The binder, a nanobody, covers a mostly helical surface of a bacterial CsbD-like domain-containing protein, along with a short loop in the middle of that chain and its C-terminal tip.

Target sequence: MNQHQWEGKWDQMKGQLRQTYGDLTDDELESAKGDREELVGRIKEKYGETKETINQKLDEIASKLN

Starting nanobody: EVQLVESGGGLVQPGGSLRLSCAASGFTVSDKDTAWYRQAPGKGRELVAGIDIFGLKDYADSVKGRFTISRDNAKNTLYLQMNSLRPEDTAVYYCAADLRYDGGGYEPFDYWGQGTLVTVSS

Predicted complex (target, then binder):
Amino acid sequence: MNQHQWEGKWDQMKGQLRQTYGDLTDDELESAKGDREELVGRIKEKYGETKETINQKLDEIASKLN
Amino acid sequence: EVQLVESGGGLVQPGGSLRLSCAASGFTVSDKDTAWYRQAPGKGRELVAGIDIFGLKDYADSVKGRFTISRDNAKNTLYLQMNSLRPEDTAVYYCAADLRYDGGGYEPFDYWGQGTLVTVSS
Repeated sequence: MNQHQWEGKWDQMKGQLRQTYGDLTDDELESAKGDREELVGRIKEKYGETKETINQKLDEIASKLN
Repeated sequence: EVQLVESGGGLVQPGGSLRLSCAASGFTVSDKDTAWYRQAPGKGRELVAGIDIFGLKDYADSVKGRFTISRDNAKNTLYLQMNSLRPEDTAVYYCAADLRYDGGGYEPFDYWGQGTLVTVSS
């Protein structure tokens, strides 16, 4: 059995996303796991920010975790 | 049509370096989780390095400090820089991408390249 299946650093990112977008549920985040277009779309729908603004915030969060 | 095409494999001496390239078409490499896997003769396929949709990287313990995953969004290409190569790094290396909408519980990657052979030998 392969226990080293790729999981990424998603758990770290989820924690940071909830700090920035506190109204996102774990179910909403998990449904967008591994799909940036889906994640951006869900944030846009819930918060009304532009895709450009959302992507800038995601890039800032990712830079803190690198 | 989705394609992943690896290149850069070859014969190299222990301690040497190689850079593998994976040219992607049919999707934008930075929009999906991508990874390098390898399969040594007689062994199962193992994860070597991954980079997620946020640019966050992770590595197998056996290559940490020696290998670096990266991507060039302008060229839509994923790279694996392999330094300080050892005979146990000998394997066919595969580029992989996860293009599925729904994650969780599924196999981690659903698109694969053809592989490029890396042989580390004197």

All structures and outcomes here come from computational prediction, and real binding may differ. Residues are numbered sequentially along each chain, not by an antibody scheme. Each candidate makes substitutions in the incumbent, the best binder so far.

## Candidate 1: D58F

Q: Binder Asp58 lies in CDR2, and the starting design has no reliable placement on the target. Does D58F improve predicted binding, or is it a liability?

A: Neither; it's neutral, and the starting design stays. The placement remains uncertain, so contacts offer no explanation.

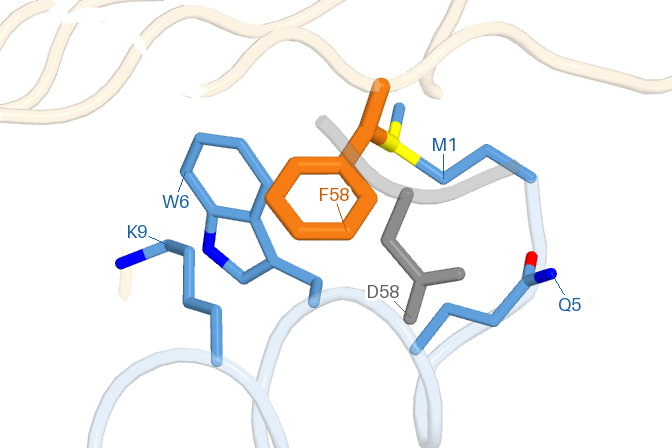
D58F near target Gln5, Trp6 and Lys9, with the old side chain gray, the new one orange and target residues blue. Dashes in these pictures mark polar contacts in a single prediction; a bond that most other predictions lack is treated as absent in the text.

## Candidate 2: I53R, P108N

Q: Binder Ile53 (CDR2) and Pro108 (CDR3) have no assignable contacts yet. Do I53R and P108N make this a weaker binder?

A: No, a stronger one in the prediction, and it becomes the incumbent. A defined pose appears, with Arg53 resting against target Gly34 and hydrogen-bonding to its backbone, while its own backbone bonds to target Arg36. Asn108 finds no lasting partner, but either substitution could be responsible.

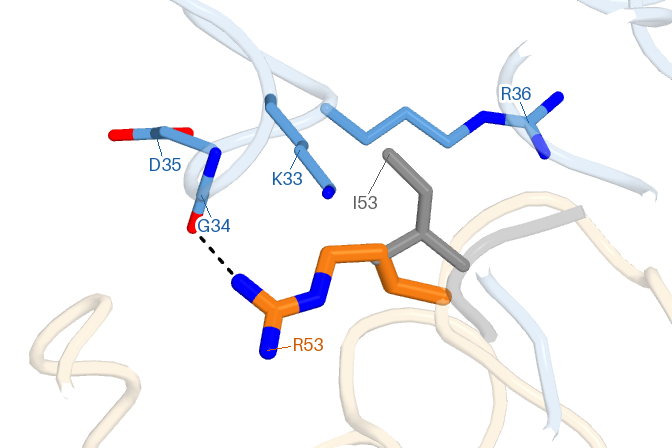
I53R beside target Lys33, Gly34, Asp35 and Arg36.

## Candidate 3: R53K, F54Y, G105Y

Q: Binder Arg53 holds target Gly34 and Arg36, while its neighbor Phe54 nestles among target Trp10, Lys33, Arg36 and Leu39. Gly105 in CDR3 has no stable contact. Is R53K with F54Y and G105Y an upgrade?

A: No, a large predicted downgrade, and the incumbent stays. The pose becomes uncertain. Tyrosine's hydroxyl may suit the largely hydrophobic site of Phe54 poorly, though that substitution is not isolated.

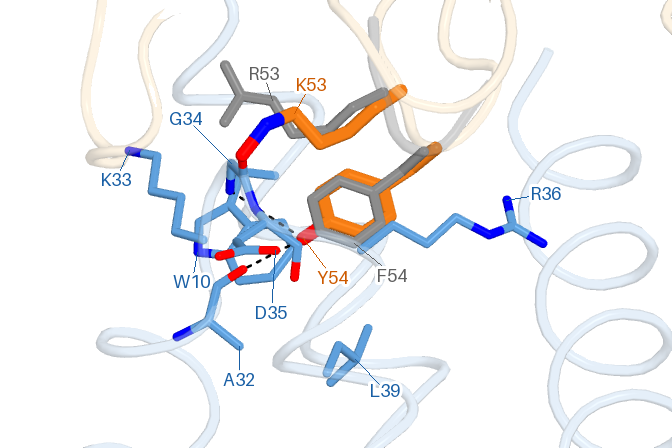
F54Y and R53K near target Trp10, Gly34, Arg36 and Leu39.

## Candidate 4: L56V

Q: Binder Leu56 in CDR2 lies against target Lys9, Met13, Ala62 and Leu65, and its backbone bonds to target Trp6. Does L56V improve binding, or is it a liability?

A: It's a severe predicted liability and is dropped. No dependable pose remains. Valine is hydrophobic too, but probably too short to span this patch between helices.

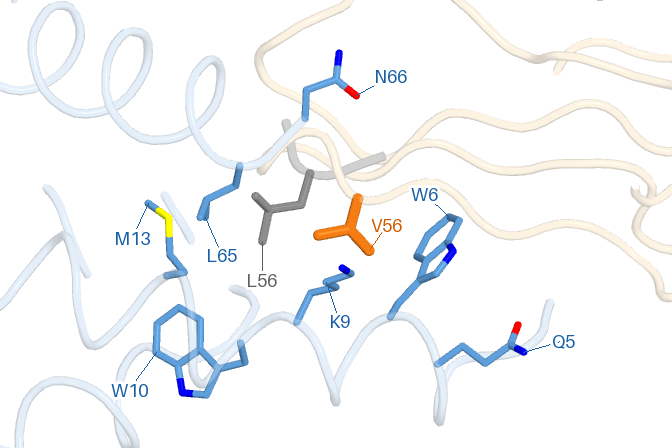
L56V among target Trp6, Lys9, Met13 and Leu65.

## Candidate 5: L56I, Y101F

Q: Binder Leu56 occupies the patch around target Met13, and Tyr101 in CDR3 leans on target Gly34. Do L56I and Y101F weaken binding?

A: Yes, predicted binding is far weaker, and both are dropped. The pose is again unresolved. Isoleucine, like valine, branches next to the backbone, so shape may matter at position 56, although losing the Tyr101 hydroxyl could contribute.

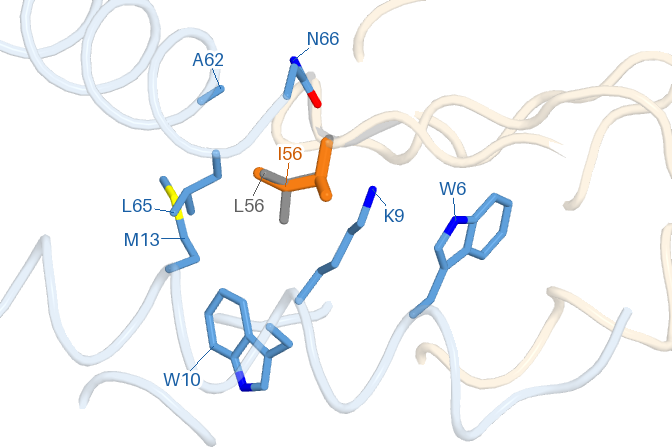
L56I among target Lys9, Met13, Ala62 and Leu65.

## Candidate 6: R53V, G104D, G105T

Q: Binder Arg53 hydrogen-bonds to target Gly34 and Arg36, while CDR3's Gly104 and Gly105 lack regular partners. Is R53V with G104D and G105T an upgrade?

A: Yes, a predicted upgrade, and all three carry forward. Val53 sits against target Gly34 and Arg36 and keeps the backbone bond to the latter. Asp104 and Thr105 make no lasting contact. Compact packing or a less floppy CDR3 might explain the gain.

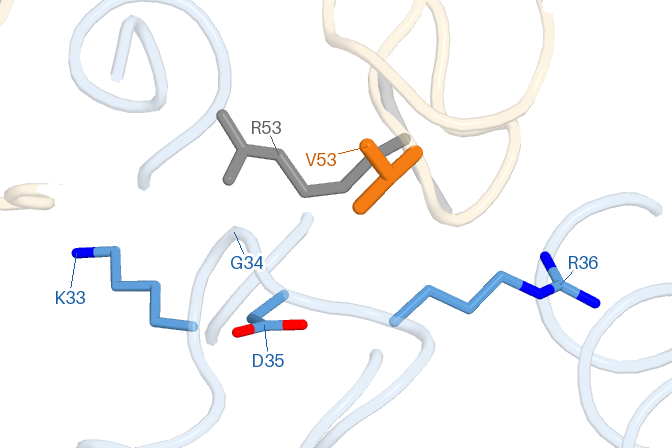
R53V beside target Gly34, Asp35 and Arg36.

## Candidate 7: K57I, E107Y, F109P

Q: Binder Lys57 in CDR2 bonds through its backbone to target Lys9 and Asn66, also resting on the latter. In CDR3, Glu107 grazes target Met1 and Asn2, and Phe109 has no stable contact. Do K57I, E107Y and F109P improve binding, or are they a liability?

A: Neither; together they're predicted to be neutral, so the incumbent stays. Ile57 preserves the contacts, plausibly because they depend mainly on backbone. Tyr107 meets target Asn2, Gln3 and Trp6 without net benefit, and Pro109 stays unengaged.

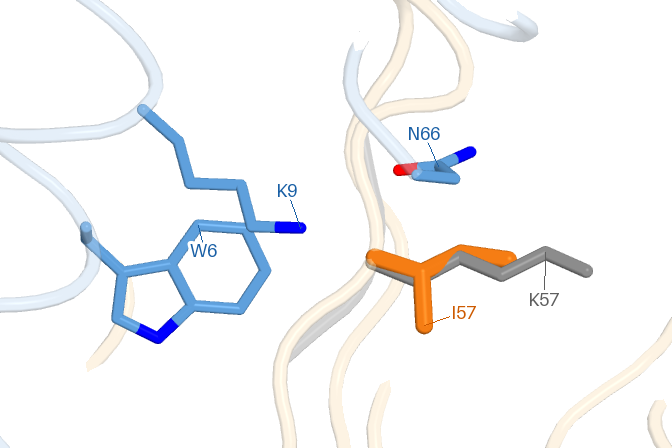
K57I near target Trp6, Lys9 and Asn66.

## Candidate 8: N108V

Q: Binder Asn108 has no consistent contact with the target. Does N108V make this a weaker binder?

A: No, predicted binding is essentially unchanged, and Asn108 stays. Val108 is equally uninvolved, although binder Phe109 now reaches target Met1. This side chain probably matters little to the interface directly.

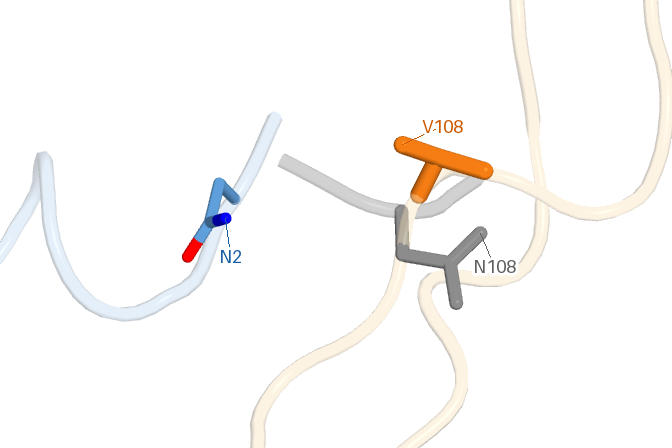
N108V with target Asn2.

## Candidate 9: V53K, D98V

Q: Binder Val53 fits against target Gly34 and Arg36, while Asp98 in CDR3 has no regular target partner. Is V53K with D98V an upgrade?

A: No, a predicted downgrade, and neither is kept. Lys53 adds contact with target Lys33 and Asp35, including a hydrogen bond to the former's backbone, while Val98 remains unengaged. These contacts don't explain the loss. Positive charge near target Lys33 and Arg36 may be costly, or D98V may disturb CDR3.

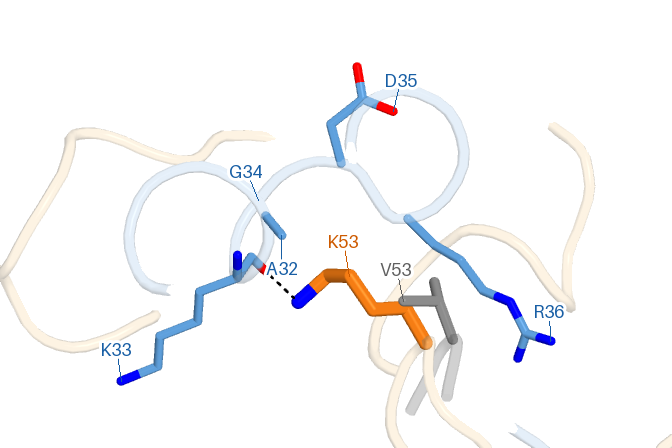
V53K beside target Lys33, Gly34, Asp35 and Arg36.

## Candidate 10: D58L

Q: Binder Asp58 now rests against target Trp6. Does D58L improve binding, or is it a liability?

A: It improves predicted binding and joins the incumbent. Leu58 touches target Gln5 as well as Trp6, and a hydrocarbon likely suits the indole ring better than a carboxylate does. The neutral D58F was tried in a design without a settled pose, so it is a poor comparison.

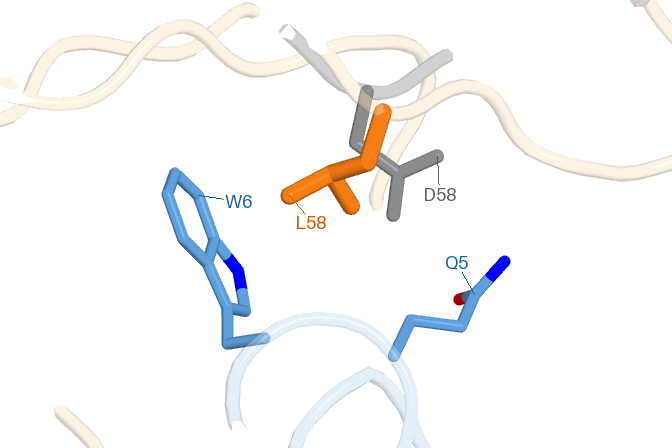
D58L beside target Gln5 and Trp6.

## Candidate 11: L56Q, E107L

Q: Binder Leu56 contacts target Lys9, Met13, Ala62 and Leu65, while binder Glu107 brushes target Asn2 and Gln3. Do L56Q and E107L weaken binding?

A: Yes, modelled binding is far weaker, and the incumbent stays. Gln56 touches target Lys9 and Asn66 but leaves the hydrophobic residues, and Leu107 only skims target Gln3. Binder Tyr106 gains target Gln3, but binder Phe54 and Lys57 lose target Arg36 and Asn66, respectively. A polar amide at position 56 probably loosens CDR2's hold.

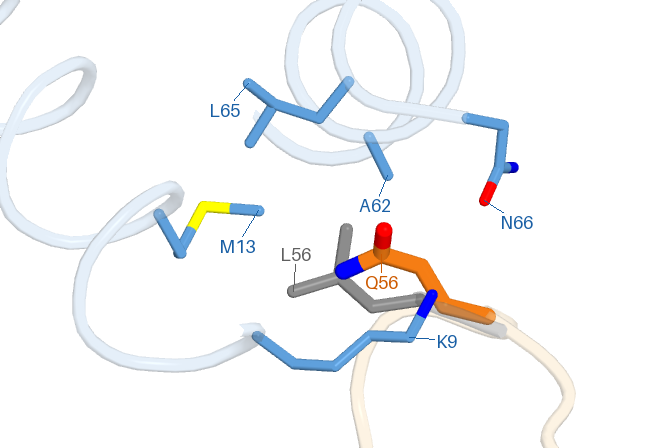
L56Q with target Lys9, Met13, Ala62, Leu65 and Asn66.

## Candidate 12: E107Y

Q: Binder Glu107 has only glancing contact with target Asn2 and Gln3. Is E107Y alone an upgrade?

A: No, more of a predicted sidegrade, and Glu107 stays. Tyr107 lies against target Gln3 and Glu7 and hydrogen-bonds to target Lys33. These additions bring no clear gain, perhaps because they sit at the interface's rim.

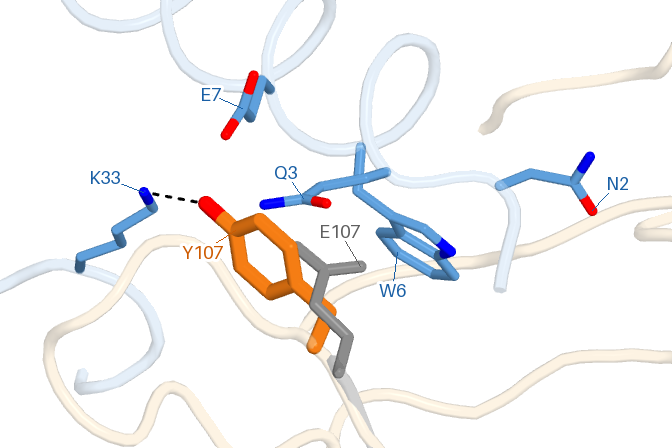
E107Y near target Gln3, Trp6, Glu7 and Lys33.

## Candidate 13: V53I, Y101R, E107Y

Q: Binder Val53 touches target Gly34 and Arg36, binder Tyr101 covers target Lys33 and Gly34, and binder Glu107 grazes target Asn2 and Gln3. Do V53I, Y101R and E107Y improve binding, or are they a liability?

A: They're a major predicted liability and are discarded. Ile53 additionally reaches target Asp35, Arg101 forms salt bridges with target Asp35 and Glu38, and Tyr107 meets target Trp6 and Lys33. The contacts don't account for the decline, though crowding around the target's loop is possible.

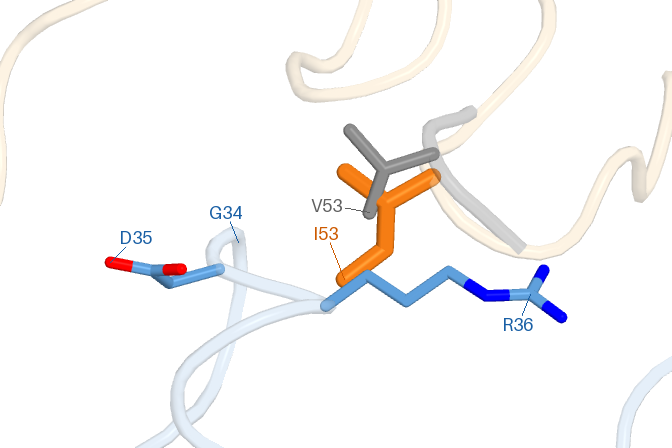
V53I beside target Gly34, Asp35 and Arg36.

## Candidate 14: K57I, Y101R

Q: Binder Lys57 rests on target Asn66 and bonds to it through backbone, while binder Tyr101 covers target Lys33 and Gly34. Do K57I and Y101R make this a weaker binder?

A: No, computed binding is about the same, and the incumbent stays. Ile57 adds a backbone bond to target Lys9, while Arg101 has no persistent contact. This suggests that Tyr101 is replaceable and that Y101R alone does not explain the previous result.

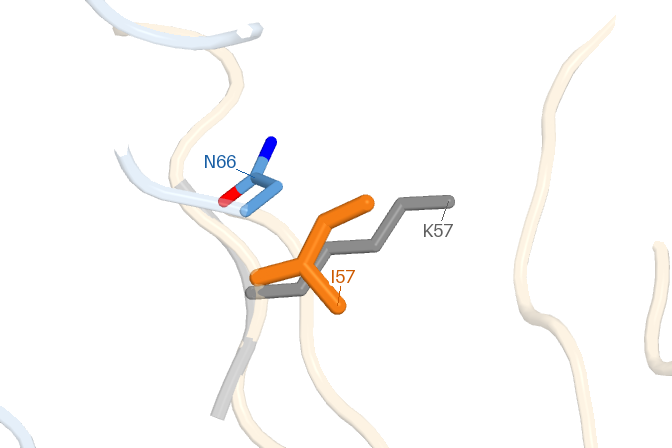
K57I beside target Asn66.

## Candidate 15: F54S, L58H, L99K

Q: Binder Phe54 sits among target Trp10, Met13, Arg36 and Leu39. Binder Leu58 touches target Gln5 and Trp6, and Leu99 in CDR3 also meets that tryptophan. Is F54S with L58H and L99K an upgrade?

A: No, a steep predicted downgrade, and none is kept. The binder can no longer be placed reliably. Making all three positions polar probably removes important hydrophobic packing, but their shares cannot be separated.

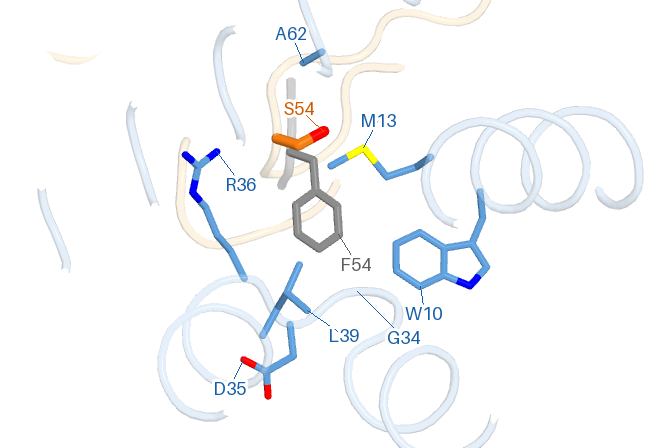
F54S, laid onto the incumbent's pose, with target Trp10, Met13, Arg36 and Leu39.

## Candidate 16: D33L

Q: Binder Asp33 in CDR1 has no stable target contact. Does D33L improve binding, or is it a liability?

A: It improves predicted binding and is kept. Leu33 reaches target Trp6, likely extending the hydrophobic cover over that ring. CDR3 also gains backbone hydrogen bonds, from binder Gly103 to target Lys33 and from binder Asp104 and Tyr106 to target Gln3, so some benefit may be indirect.

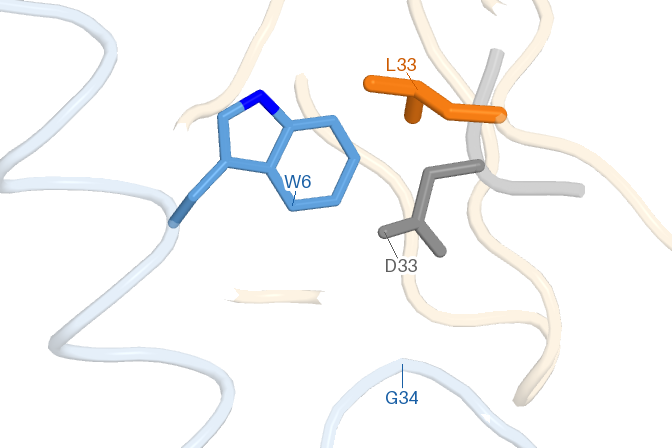
D33L near target Trp6 and Gly34.

## What this target wants from a binder

Candidate 16 is the best overall, carrying D33L, I53V, D58L, G104D, G105T and P108N relative to the start. It is predicted to be far better than the starting design, with moderate confidence in its interface.

Final nanobody: EVQLVESGGGLVQPGGSLRLSCAASGFTVSDKLTAWYRQAPGKGRELVAGIDVFGLKLYADSVKGRFTISRDNAKNTLYLQMNSLRPEDTAVYYCAADLRYDGDTYENFDYWGQGTLVTVSS

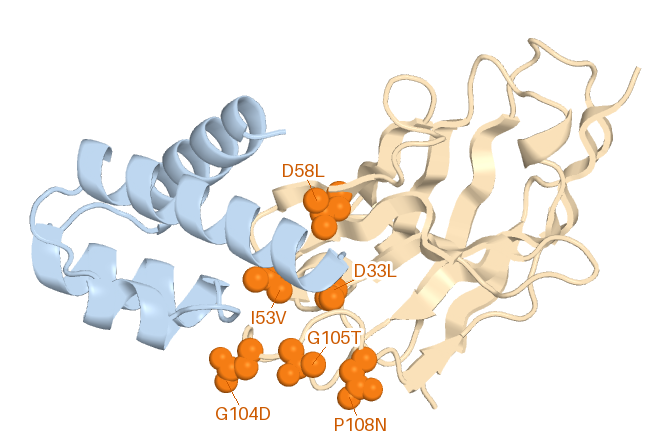
The whole final complex, with the target pale blue, the binder pale orange and side chains that differ from the start as orange spheres.

The predictions favor a hydrophobic CDR2 at the center of the interface. Binder position 54 is best kept as phenylalanine against target Trp10, Met13, Arg36 and Leu39, and position 56 as leucine against target Lys9, Met13, Ala62 and Leu65. At binder positions 33 and 58, leucine is favored over aspartate beside target Trp6. Compact valine suits position 53 next to target Gly34 and Arg36, though its benefit is never isolated.

Backbone hydrogen bonds surround this core, linking binder Gly55 and Lys57 to target Asn66, and CDR3 to target Gln3 and Lys33. Side chains at binder positions 57, 107 and 108 appear more tolerant of change.

The predictions argue against shortening, reshaping or adding polarity to binder Leu56 and, from combined substitutions only, against polar replacements for Phe54 or lysine at position 53. They also caution against pursuing extra contacts for their own sake, since new hydrogen bonds and salt bridges can accompany an unchanged or poorer design.